Biochemist: A glutamine sits among hydrophobic side chains where helix meets strand in our target, the Enterococcaceae sporulation protein Cse60.

The target sequence is: MKVKMIEGTNSLDTFQLQRGVRRLDTRVNEFLENNPDIEIVTIKQSSASSGDKDDLGSITTVSIFYNEKRASNDNSMV

The starting antibody Fv is: VH: EVQLVESGGGLVQPGGSLRLSCAASGFTLSNIVMHWVRQAPGKGLEWVAYINTGDGSTSYADSVKGRFTISADTSKNTAYLQMNSLRAEDTAVYYCARALYFFDLSEGTLSYSGMHYWGQGTLVTVSS VL: DIQMTQSPSSLSASVGDRVTITCRASQSISSYLAWYQQKPGKAPKLLIYSASSLRSGVPSRFSGSRSGTDFTLTISSLQPEDFATYYCQQSYSAPYTFGQGTKVEIK

Computed backbone of the complex, before any changes:
């Protein structure tokens, strides 16, 4: 079992967008799009408050727990 | 590289049957959603059916319910559309298409995205 | 069944024009709407999923937006290769209905 962790926010202001910062949901779903042959076990998300004066608001971490699919012959043990 | 290849189309008389195949490569058919979509000549797209190979659930458009059966054979990495009691209005190009998962952060749930991968289509003509 | 009403049915525009296509759902579908491009004799291609998410490899001149049950596909600067028919599709609940299509002609 593997985990992909992606940290960010969807609450981007105009300045962040102009600098090319990308929304968290875009980055998460690009991972899913680019990995069409994985089996998702679970997805967890957690948020923490930012205390940084330049990063006001919540920071969210998305953890994607997945298995890589195996070749179809005789791989029943995984 | 993900590919879908349909086959089995052709000319058939009304009341006849055909079985369409959708051979997949670049991914395995386990725990995916596969759709069939059709397009009559000069017309728009019409959703026909889906199968969720994870739980075996299926759904059909009312226009084909009871006549068409979608299935999948994971050992052959192929999905099927069995079409019985064919009618002239079933004349169309038939596409298979695969939806990917999409994670909705606001709801914290997996859902189906759009149909990311499409085959080239196979023509079914129902005519006397 | 959820009906998808797409407008206009067709339009003509010049290279460089901003083009807007709309699609209205007969009931709430959340953001579960996709946009497809189809060229003659070819399979549809997904452009946008979940109302506003651009599929990887699709040019950034394409964008999608949602306001309630109204959804919009915008092409910011039309290119010659954008001649095609465009379809919306709701992916909220079966049957996963399509709009009737919008044919975009360039000239």
């Amino acid at each position: 079992m593997k985990v992909k962790m992606i940290e960010g926010t969807n609450s981007l202001d105009t300045f962040q967008l102009q600098r090319g910062v990308r929304r968290l949901d875009t980055r998460v779903n690009e991972f899913l799009e680019n990995n069409p042959d994985i089996e998702i076990v679970t997805i967890k998300q957690s948020s923490a408050s930012s205390g940084d004066k330049d990063d006001l608001g919540s920071i969210t971490t998305v953890s994607i727990f997945y298995n890589e699919k195996r070749a179809s012959n005789d791989n029943s043990m995984v | 590289e993900v590919q879908l290849v349909e086959s089995g189309g052709g000319l058939v008389q009304p009341g006849g049957s055909l079985r369409l195949s959708c051979a997949a490569s670049g991914f395995t058919l386990s725990n995916i959603v596969m759709h069939w979509v059709r397009q009559a000549p000069g017309k728009g797209l019409e959703w026909v059916a889906y199968i969720n190979t994870g739980d075996g659930s299926t759904s059909y458009a009312d226009s084909v319910k009871g006549r068409f059966t979608i299935s999948a054979d994971t050992s052959k990495n192929t999905a099927y559309l069995q079409m019985n009691s064919l009618r002239a209005e079933d004349t169309a190009v038939y596409y298979c298409a695969r939806a990917l998962y999409f994670f909705d952060l606001s709801e914290g749930t997996l859902s189906y995205s759009g149909m990311h991968y499409w085959g080239q289509g196979t023509l079914v003509t129902v005519s006397s | 069944d959820i009906q998808m009403t797409q407008s206009p049915s067709s339009l003509s525009a010049s290279v460089g024009d901003r083009v807007t296509i709309t699609c209205r759902a007969s009931q709430s579908i959340s953001s579960y709407l996709a946009w497809y491009q189809q060229k003659p004799g070819k399979a549809p291609k997904l452009l946008i999923y979940s109302a506003s998410s651009l599929r990887s490899g699709v040019p950034s001149r394409f964008s999608g937006s949602r306001s309630g049950t109204d959804f919009t596909l915008t092409i910011s600067s039309l290119q010659p290769e954008d001649f095609a028919t465009y379809y919306c599709q709701q992916s909220y609940s079966a049957p996963y209905t399509f709009g009737q299509g919008t044919k975009v002609e360039i000239k």

Structural biologist: All structures and binding effects here are computed, not measured. H: and L: mark the binder's heavy and light chains, each numbered sequentially; unprefixed residues are the target's.

Biochemist: I need a binder at least as good as the start, our first baseline. Does H:Gly26Leu clear that bar?

Structural biologist: Yes, it is predicted to match it. This CDR-H1 glycine grazes Asp37, while leucine finds no steady partner, and H:Val2 loses Pro36. A tie leaves the baseline unchanged.

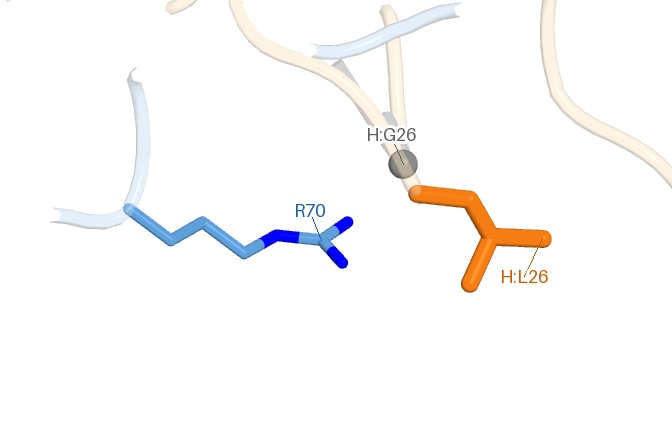
H:Gly26Leu near Arg70, with the old side chain gray, the new one orange and target residues blue. In every panel, a dashed line is a polar contact in that particular model; only those that persist from model to model count as bonds in the text.

Biochemist: True or false: H:Phe103Tyr would outperform the baseline.

Structural biologist: True in the predictions, and it becomes the baseline. In CDR-H3, phenylalanine rests against Val28 and Ile43, with a backbone hydrogen bond to Asn29. Tyrosine keeps these, adds packing with Gln45 and Val62, and hydrogen-bonds to Gln45, which H:Leu105 now also packs against. The hydroxyl probably satisfies the polar glutamine while the ring covers its hydrophobic neighbours.

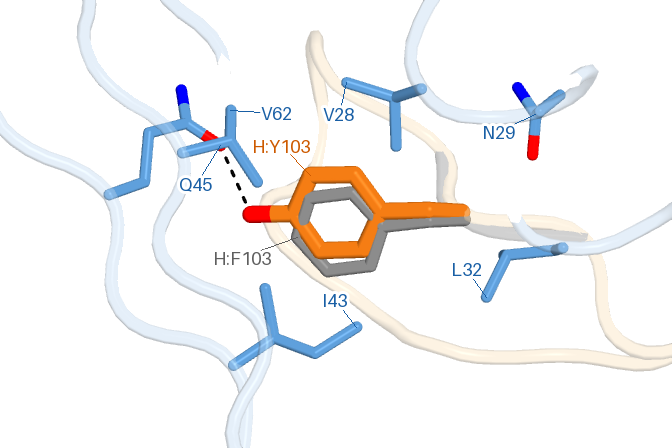
H:Phe103Tyr with Val28, Asn29, Ile43, Gln45 and Val62.

Biochemist: Would H:Tyr103Ile mature affinity?

Structural biologist: No, predicted affinity erodes sharply. Tyrosine spans helix and strand, whereas this variant cannot be placed reliably, so its contacts are unknown. A shorter, branched side chain may fail to bridge that surface.

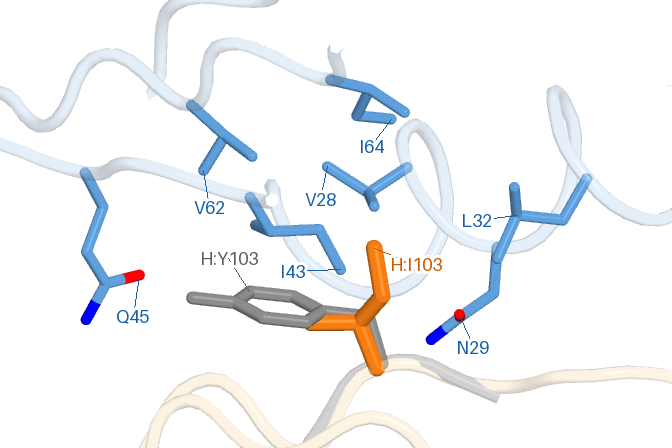
H:Tyr103Ile with Val28, Ile43, Gln45 and Val62.

Biochemist: Is H:Thr28Tyr at least as good as the baseline?

Structural biologist: Yes, the two are modelled as equals. In CDR-H1, tyrosine keeps the backbone bonds to Asp37 and Lys69 but trades threonine's other hydrogen bond to Asp37 for packing along Lys69, Arg70 and Ala71. H:Val2 loses Pro36, so gains and losses may cancel.

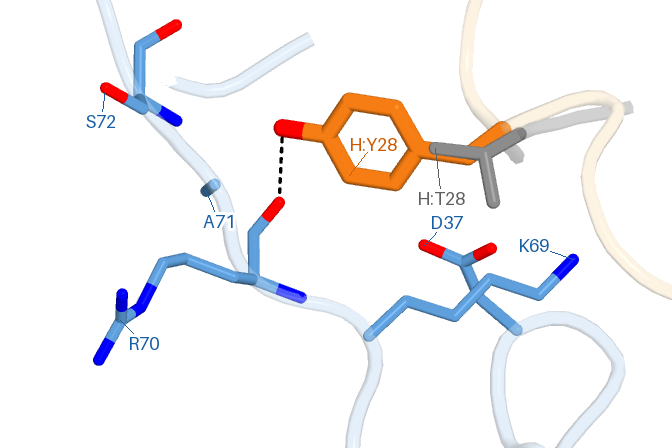
H:Thr28Tyr with Asp37, Lys69, Arg70 and Ala71.

Biochemist: True or false: H:Ile32Leu would bind better.

Structural biologist: False, a tie is expected. Either isomer only brushes Lys69 from CDR-H1, so moving the branch point seems to matter little.

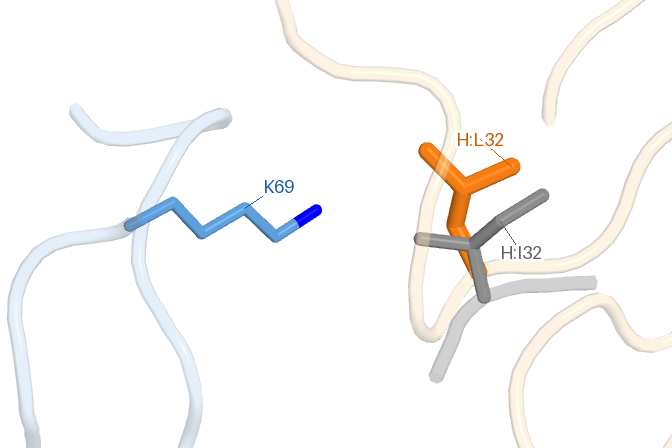
H:Ile32Leu beside Lys69.

Biochemist: Is H:Leu105Phe an affinity-maturing replacement?

Structural biologist: No, it erodes computed affinity. This CDR-H3 leucine nestles against Asn10, Leu24, Asp25 and Gln45, with a backbone bond to Gln45. Phenylalanine reaches Val28 and Val62 but gives up Asn10 and that bond. H:Tyr103 also loses Val62, suggesting that the ring crowds it.

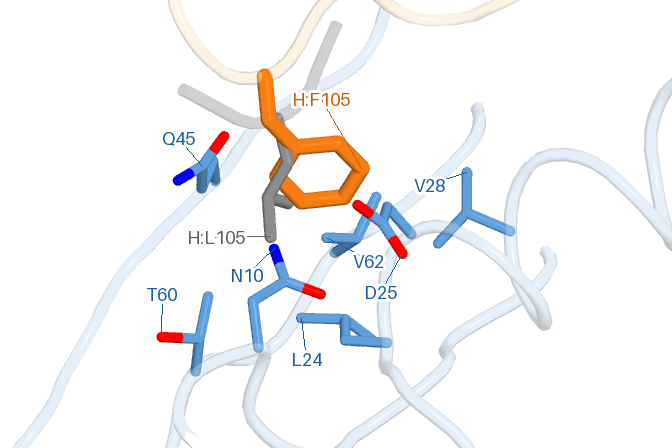
H:Leu105Phe with Asn10, Leu24, Val28, Gln45 and Val62.

Biochemist: Does the H:Leu105Ser variant clear the bar?

Structural biologist: No, it is predicted to fall short. Serine hydrogen-bonds to Asn10 and Asp25 and keeps the backbone bond to Gln45, but leucine's packing disappears. H:Asp104 also ends up near the like-charged Asp25. The new bonds apparently cannot repay those costs.

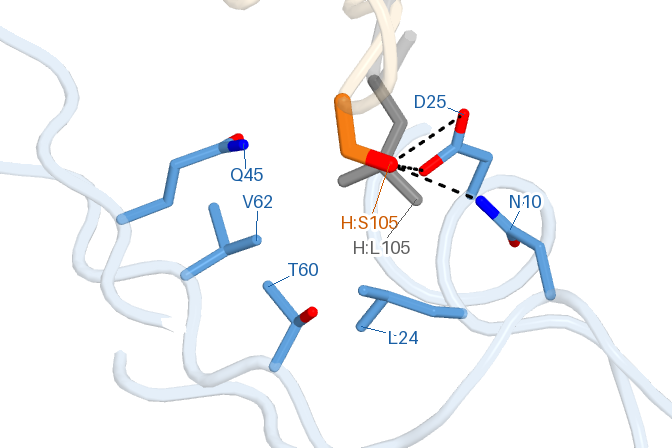
H:Leu105Ser with Asn10, Leu24, Asp25 and Gln45.

Biochemist: True or false: H:Tyr101Lys would beat the baseline.

Structural biologist: True, as modelled, and it joins H:Tyr103 in the baseline. Tyrosine at this CDR-H3 position leans on Ile40, while lysine only skims Leu32 and Ile40. H:Leu110 gains Ile43, but H:Thr28 loses a hydrogen bond to Asp37 and H:Arg98 its packing with Pro36. These contacts don't readily explain the gain.

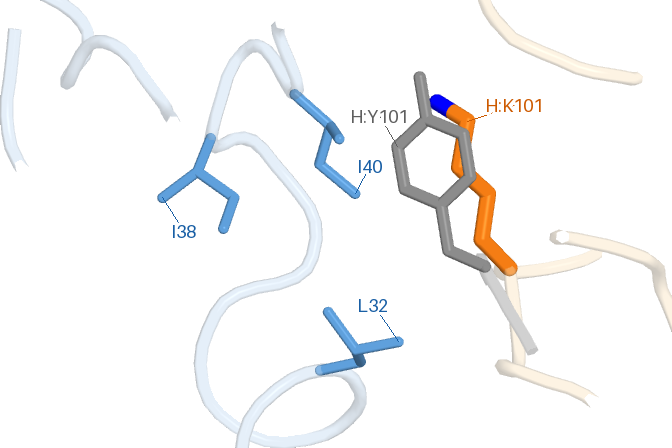
H:Tyr101Lys with Leu32, Ile38 and Ile40.

Biochemist: Would H:Phe102Tyr count as affinity maturation?

Structural biologist: No, predicted affinity stays flat. Phenylalanine in CDR-H3 lightly touches Asn29 and Leu32, and tyrosine settles against Asn29. Meanwhile H:Leu110 loses Ile43, and L:Arg55 its salt bridge with Glu33, perhaps offsetting that packing.

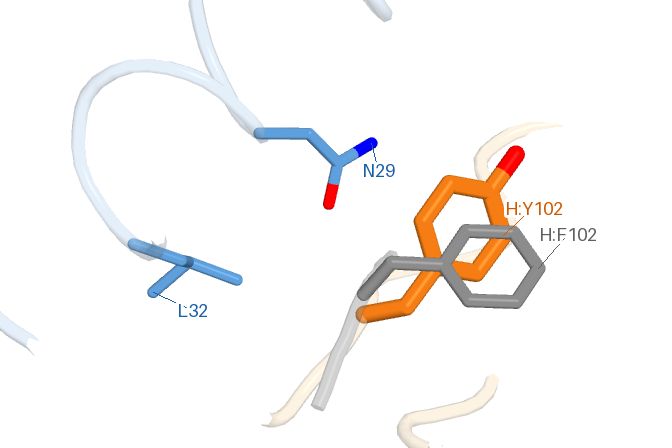
H:Phe102Tyr with Asn29 and Leu32.

Biochemist: Does L:Tyr32Asn hold up against the baseline?

Structural biologist: Yes, it is expected to match it. Neither residue engages the target steadily from CDR-L1. H:Leu105 loses Asn10 and H:Leu110 loses Ile43, at no evident cost.

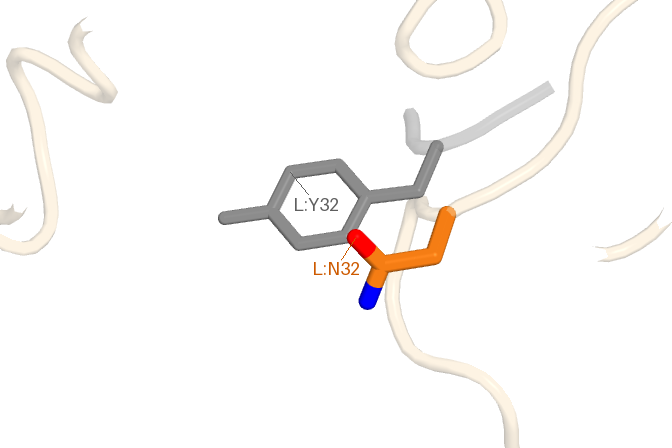
L:Tyr32Asn, with no target residue close enough to draw.

Biochemist: True or false: L:Ser31Asn would come out ahead.

Structural biologist: False, they tie in the predictions. This CDR-L1 position makes no lasting target contact with either polar side chain.

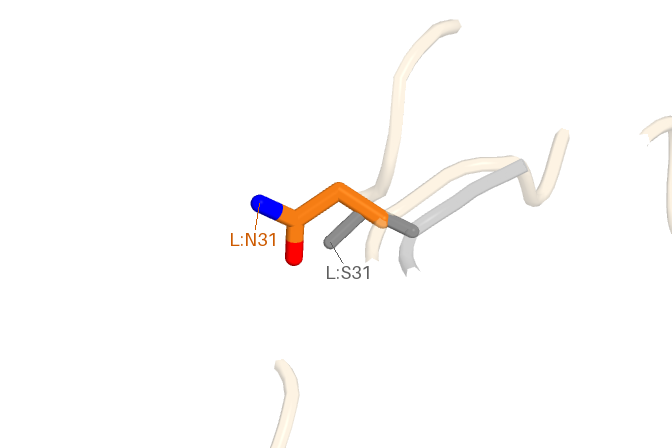
L:Ser31Asn, with no target residue within drawing range.

Biochemist: With H:Lys101 in place, would H:Leu105Phe mature affinity?

Structural biologist: No, modelled affinity drops again. Phenylalanine once more exchanges Asn10 and the Gln45 backbone bond for Val28 and Val62, and now H:Tyr103 loses both valines. The rings seem to compete for one surface, and new hydrogen bonds to Asp37 and Glu33 elsewhere don't compensate.

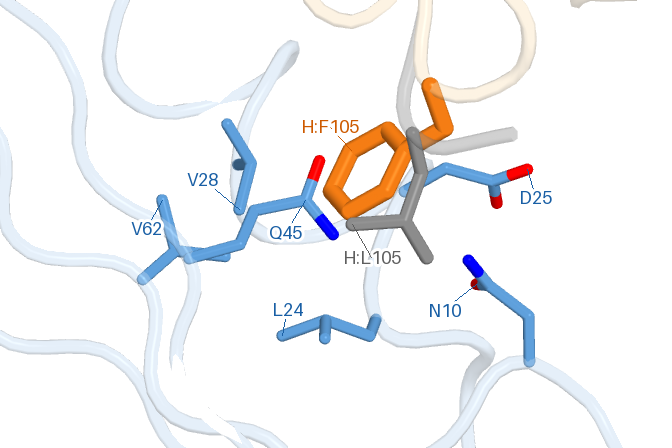
H:Leu105Phe with Asn10, Val28, Gln45 and Val62.

Biochemist: Does the reversion H:Tyr103Phe clear the current bar?

Structural biologist: No, it is predicted to fall far short. Phenylalanine retains Val28, Ile43, Gln45 and the backbone bond to Asn29, but loses Val62 and the hydrogen bond to Gln45. H:Leu105 also stops packing against Asn10 and Gln45. Only the hydroxyl is removed, so it probably helps seat the loop.

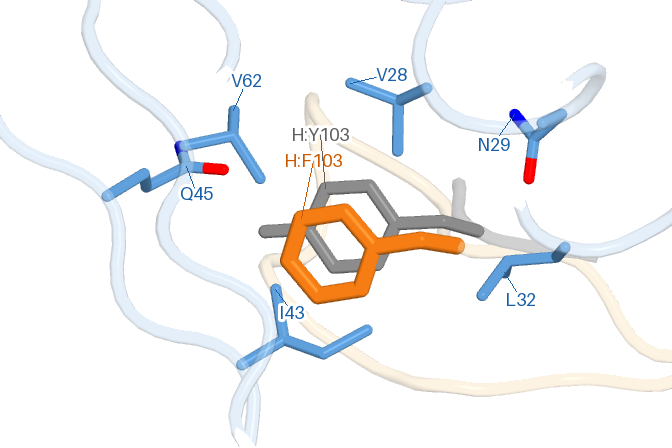
H:Tyr103Phe with Val28, Ile43, Gln45 and Val62.

Biochemist: True or false: H:Arg98Glu would outperform the baseline.

Structural biologist: False, it is expected to underperform. This CDR-H3 arginine hydrogen-bonds to the Pro36 backbone and forms a salt bridge with Asp37. Glutamate holds neither, and H:Leu100 loses Pro36. A carboxylate cannot donate that bond and is presumably repelled by Asp37.

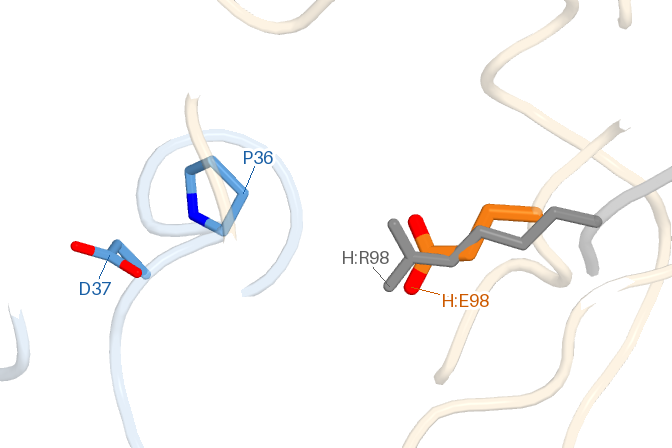
H:Arg98Glu with Pro36 and Asp37.

Biochemist: Is H:Gly108Asp affinity-maturing?

Structural biologist: No, computed affinity holds level. Glycine grazes Gln45 from CDR-H3, and aspartate only brushes Ile43 and Gln45. H:Leu105 shifts its packing from Asn10 and Gln45 to Val28 and Val62, while H:Tyr103 loses Val62, apparently an even exchange.

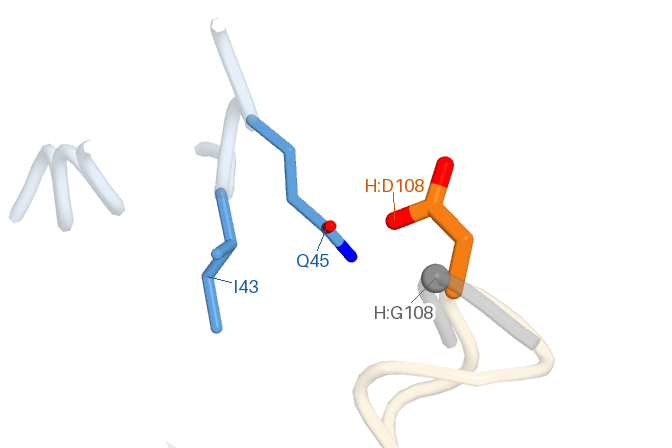
H:Gly108Asp with Ile43 and Gln45.

Biochemist: Is the H:Leu110Glu variant at least as good as the baseline?

Structural biologist: No, its predicted binding is far weaker. This CDR-H3 leucine covers Ile40 and Ile43, while glutamate keeps only Ile43. H:Lys101 picks up Ile40, and H:Leu105 loses Asn10. Placing a charge against hydrophobic strand residues likely carries a steep desolvation cost.

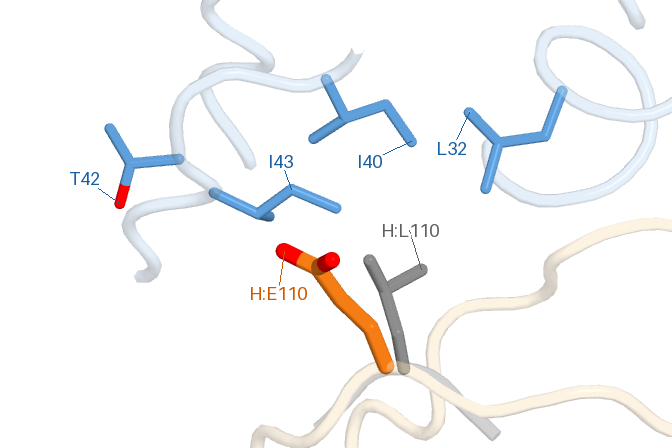
H:Leu110Glu with Leu32, Ile40, Thr42 and Ile43.

Biochemist: True or false: L:Arg55Asn would bind better.

Structural biologist: False, it is modelled as much worse. Arginine in CDR-L2 pairs with Glu33, whereas the shorter, neutral asparagine finds no stable contact. L:Ser56 loses its backbone bond to Glu33, and H:Arg98 and H:Leu100 lose Pro36. Since H:Phe102Tyr loses the same salt bridge yet ties, this wider loosening may explain the drop.

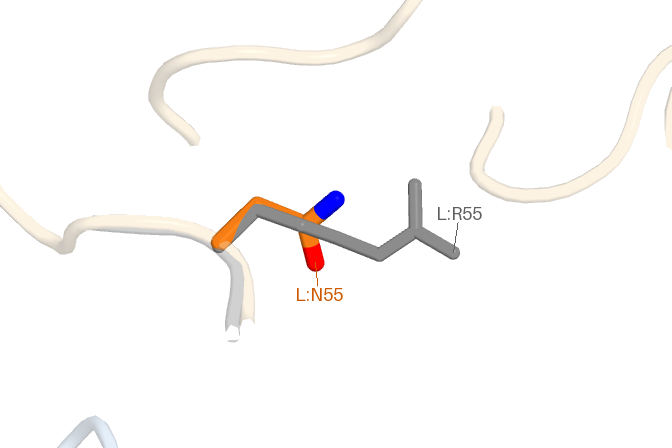
L:Arg55Asn, with the old binder laid onto the new pose and no target residue close enough to draw.

Biochemist: Which design is best overall?

Structural biologist: The one carrying H:Phe103Tyr and H:Tyr101Lys. It is predicted to bind far better than the start, with moderate confidence in the modelled interface.

Its sequence is: VH: EVQLVESGGGLVQPGGSLRLSCAASGFTLSNIVMHWVRQAPGKGLEWVAYINTGDGSTSYADSVKGRFTISADTSKNTAYLQMNSLRAEDTAVYYCARALKFYDLSEGTLSYSGMHYWGQGTLVTVSS VL: DIQMTQSPSSLSASVGDRVTITCRASQSISSYLAWYQQKPGKAPKLLIYSASSLRSGVPSRFSGSRSGTDFTLTISSLQPEDFATYYCQQSYSAPYTFGQGTKVEIK

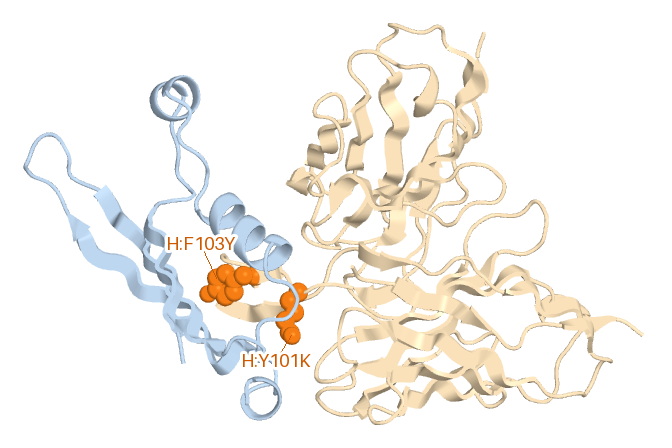
The final complex, with the target pale blue, the binder pale orange, and H:Tyr103 and H:Lys101 as orange spheres.

Biochemist: What does this target want from a binder?

Structural biologist: The predictions favor a CDR-H3 that covers the hydrophobic surface between helix and strand while hydrogen-bonding to Gln45. That calls for the ring and hydroxyl of H:Tyr103, the medium-sized aliphatic H:Leu105 against Leu24 and Asp25, and the nonpolar H:Leu110 over Ile40 and Ile43. Around this core they favor positive partners for the target's acids: H:Arg98 for Asp37 and L:Arg55 for Glu33. They also prefer H:Lys101 to tyrosine, for unclear reasons.

They disfavor trading H:Tyr103 for phenylalanine or isoleucine, H:Leu105 for phenylalanine or serine, H:Arg98 or H:Leu110 for glutamate, and L:Arg55 for asparagine. The replacements tried in CDR-H1, in CDR-L1 and at H:Phe102 and H:Gly108 make little predicted difference.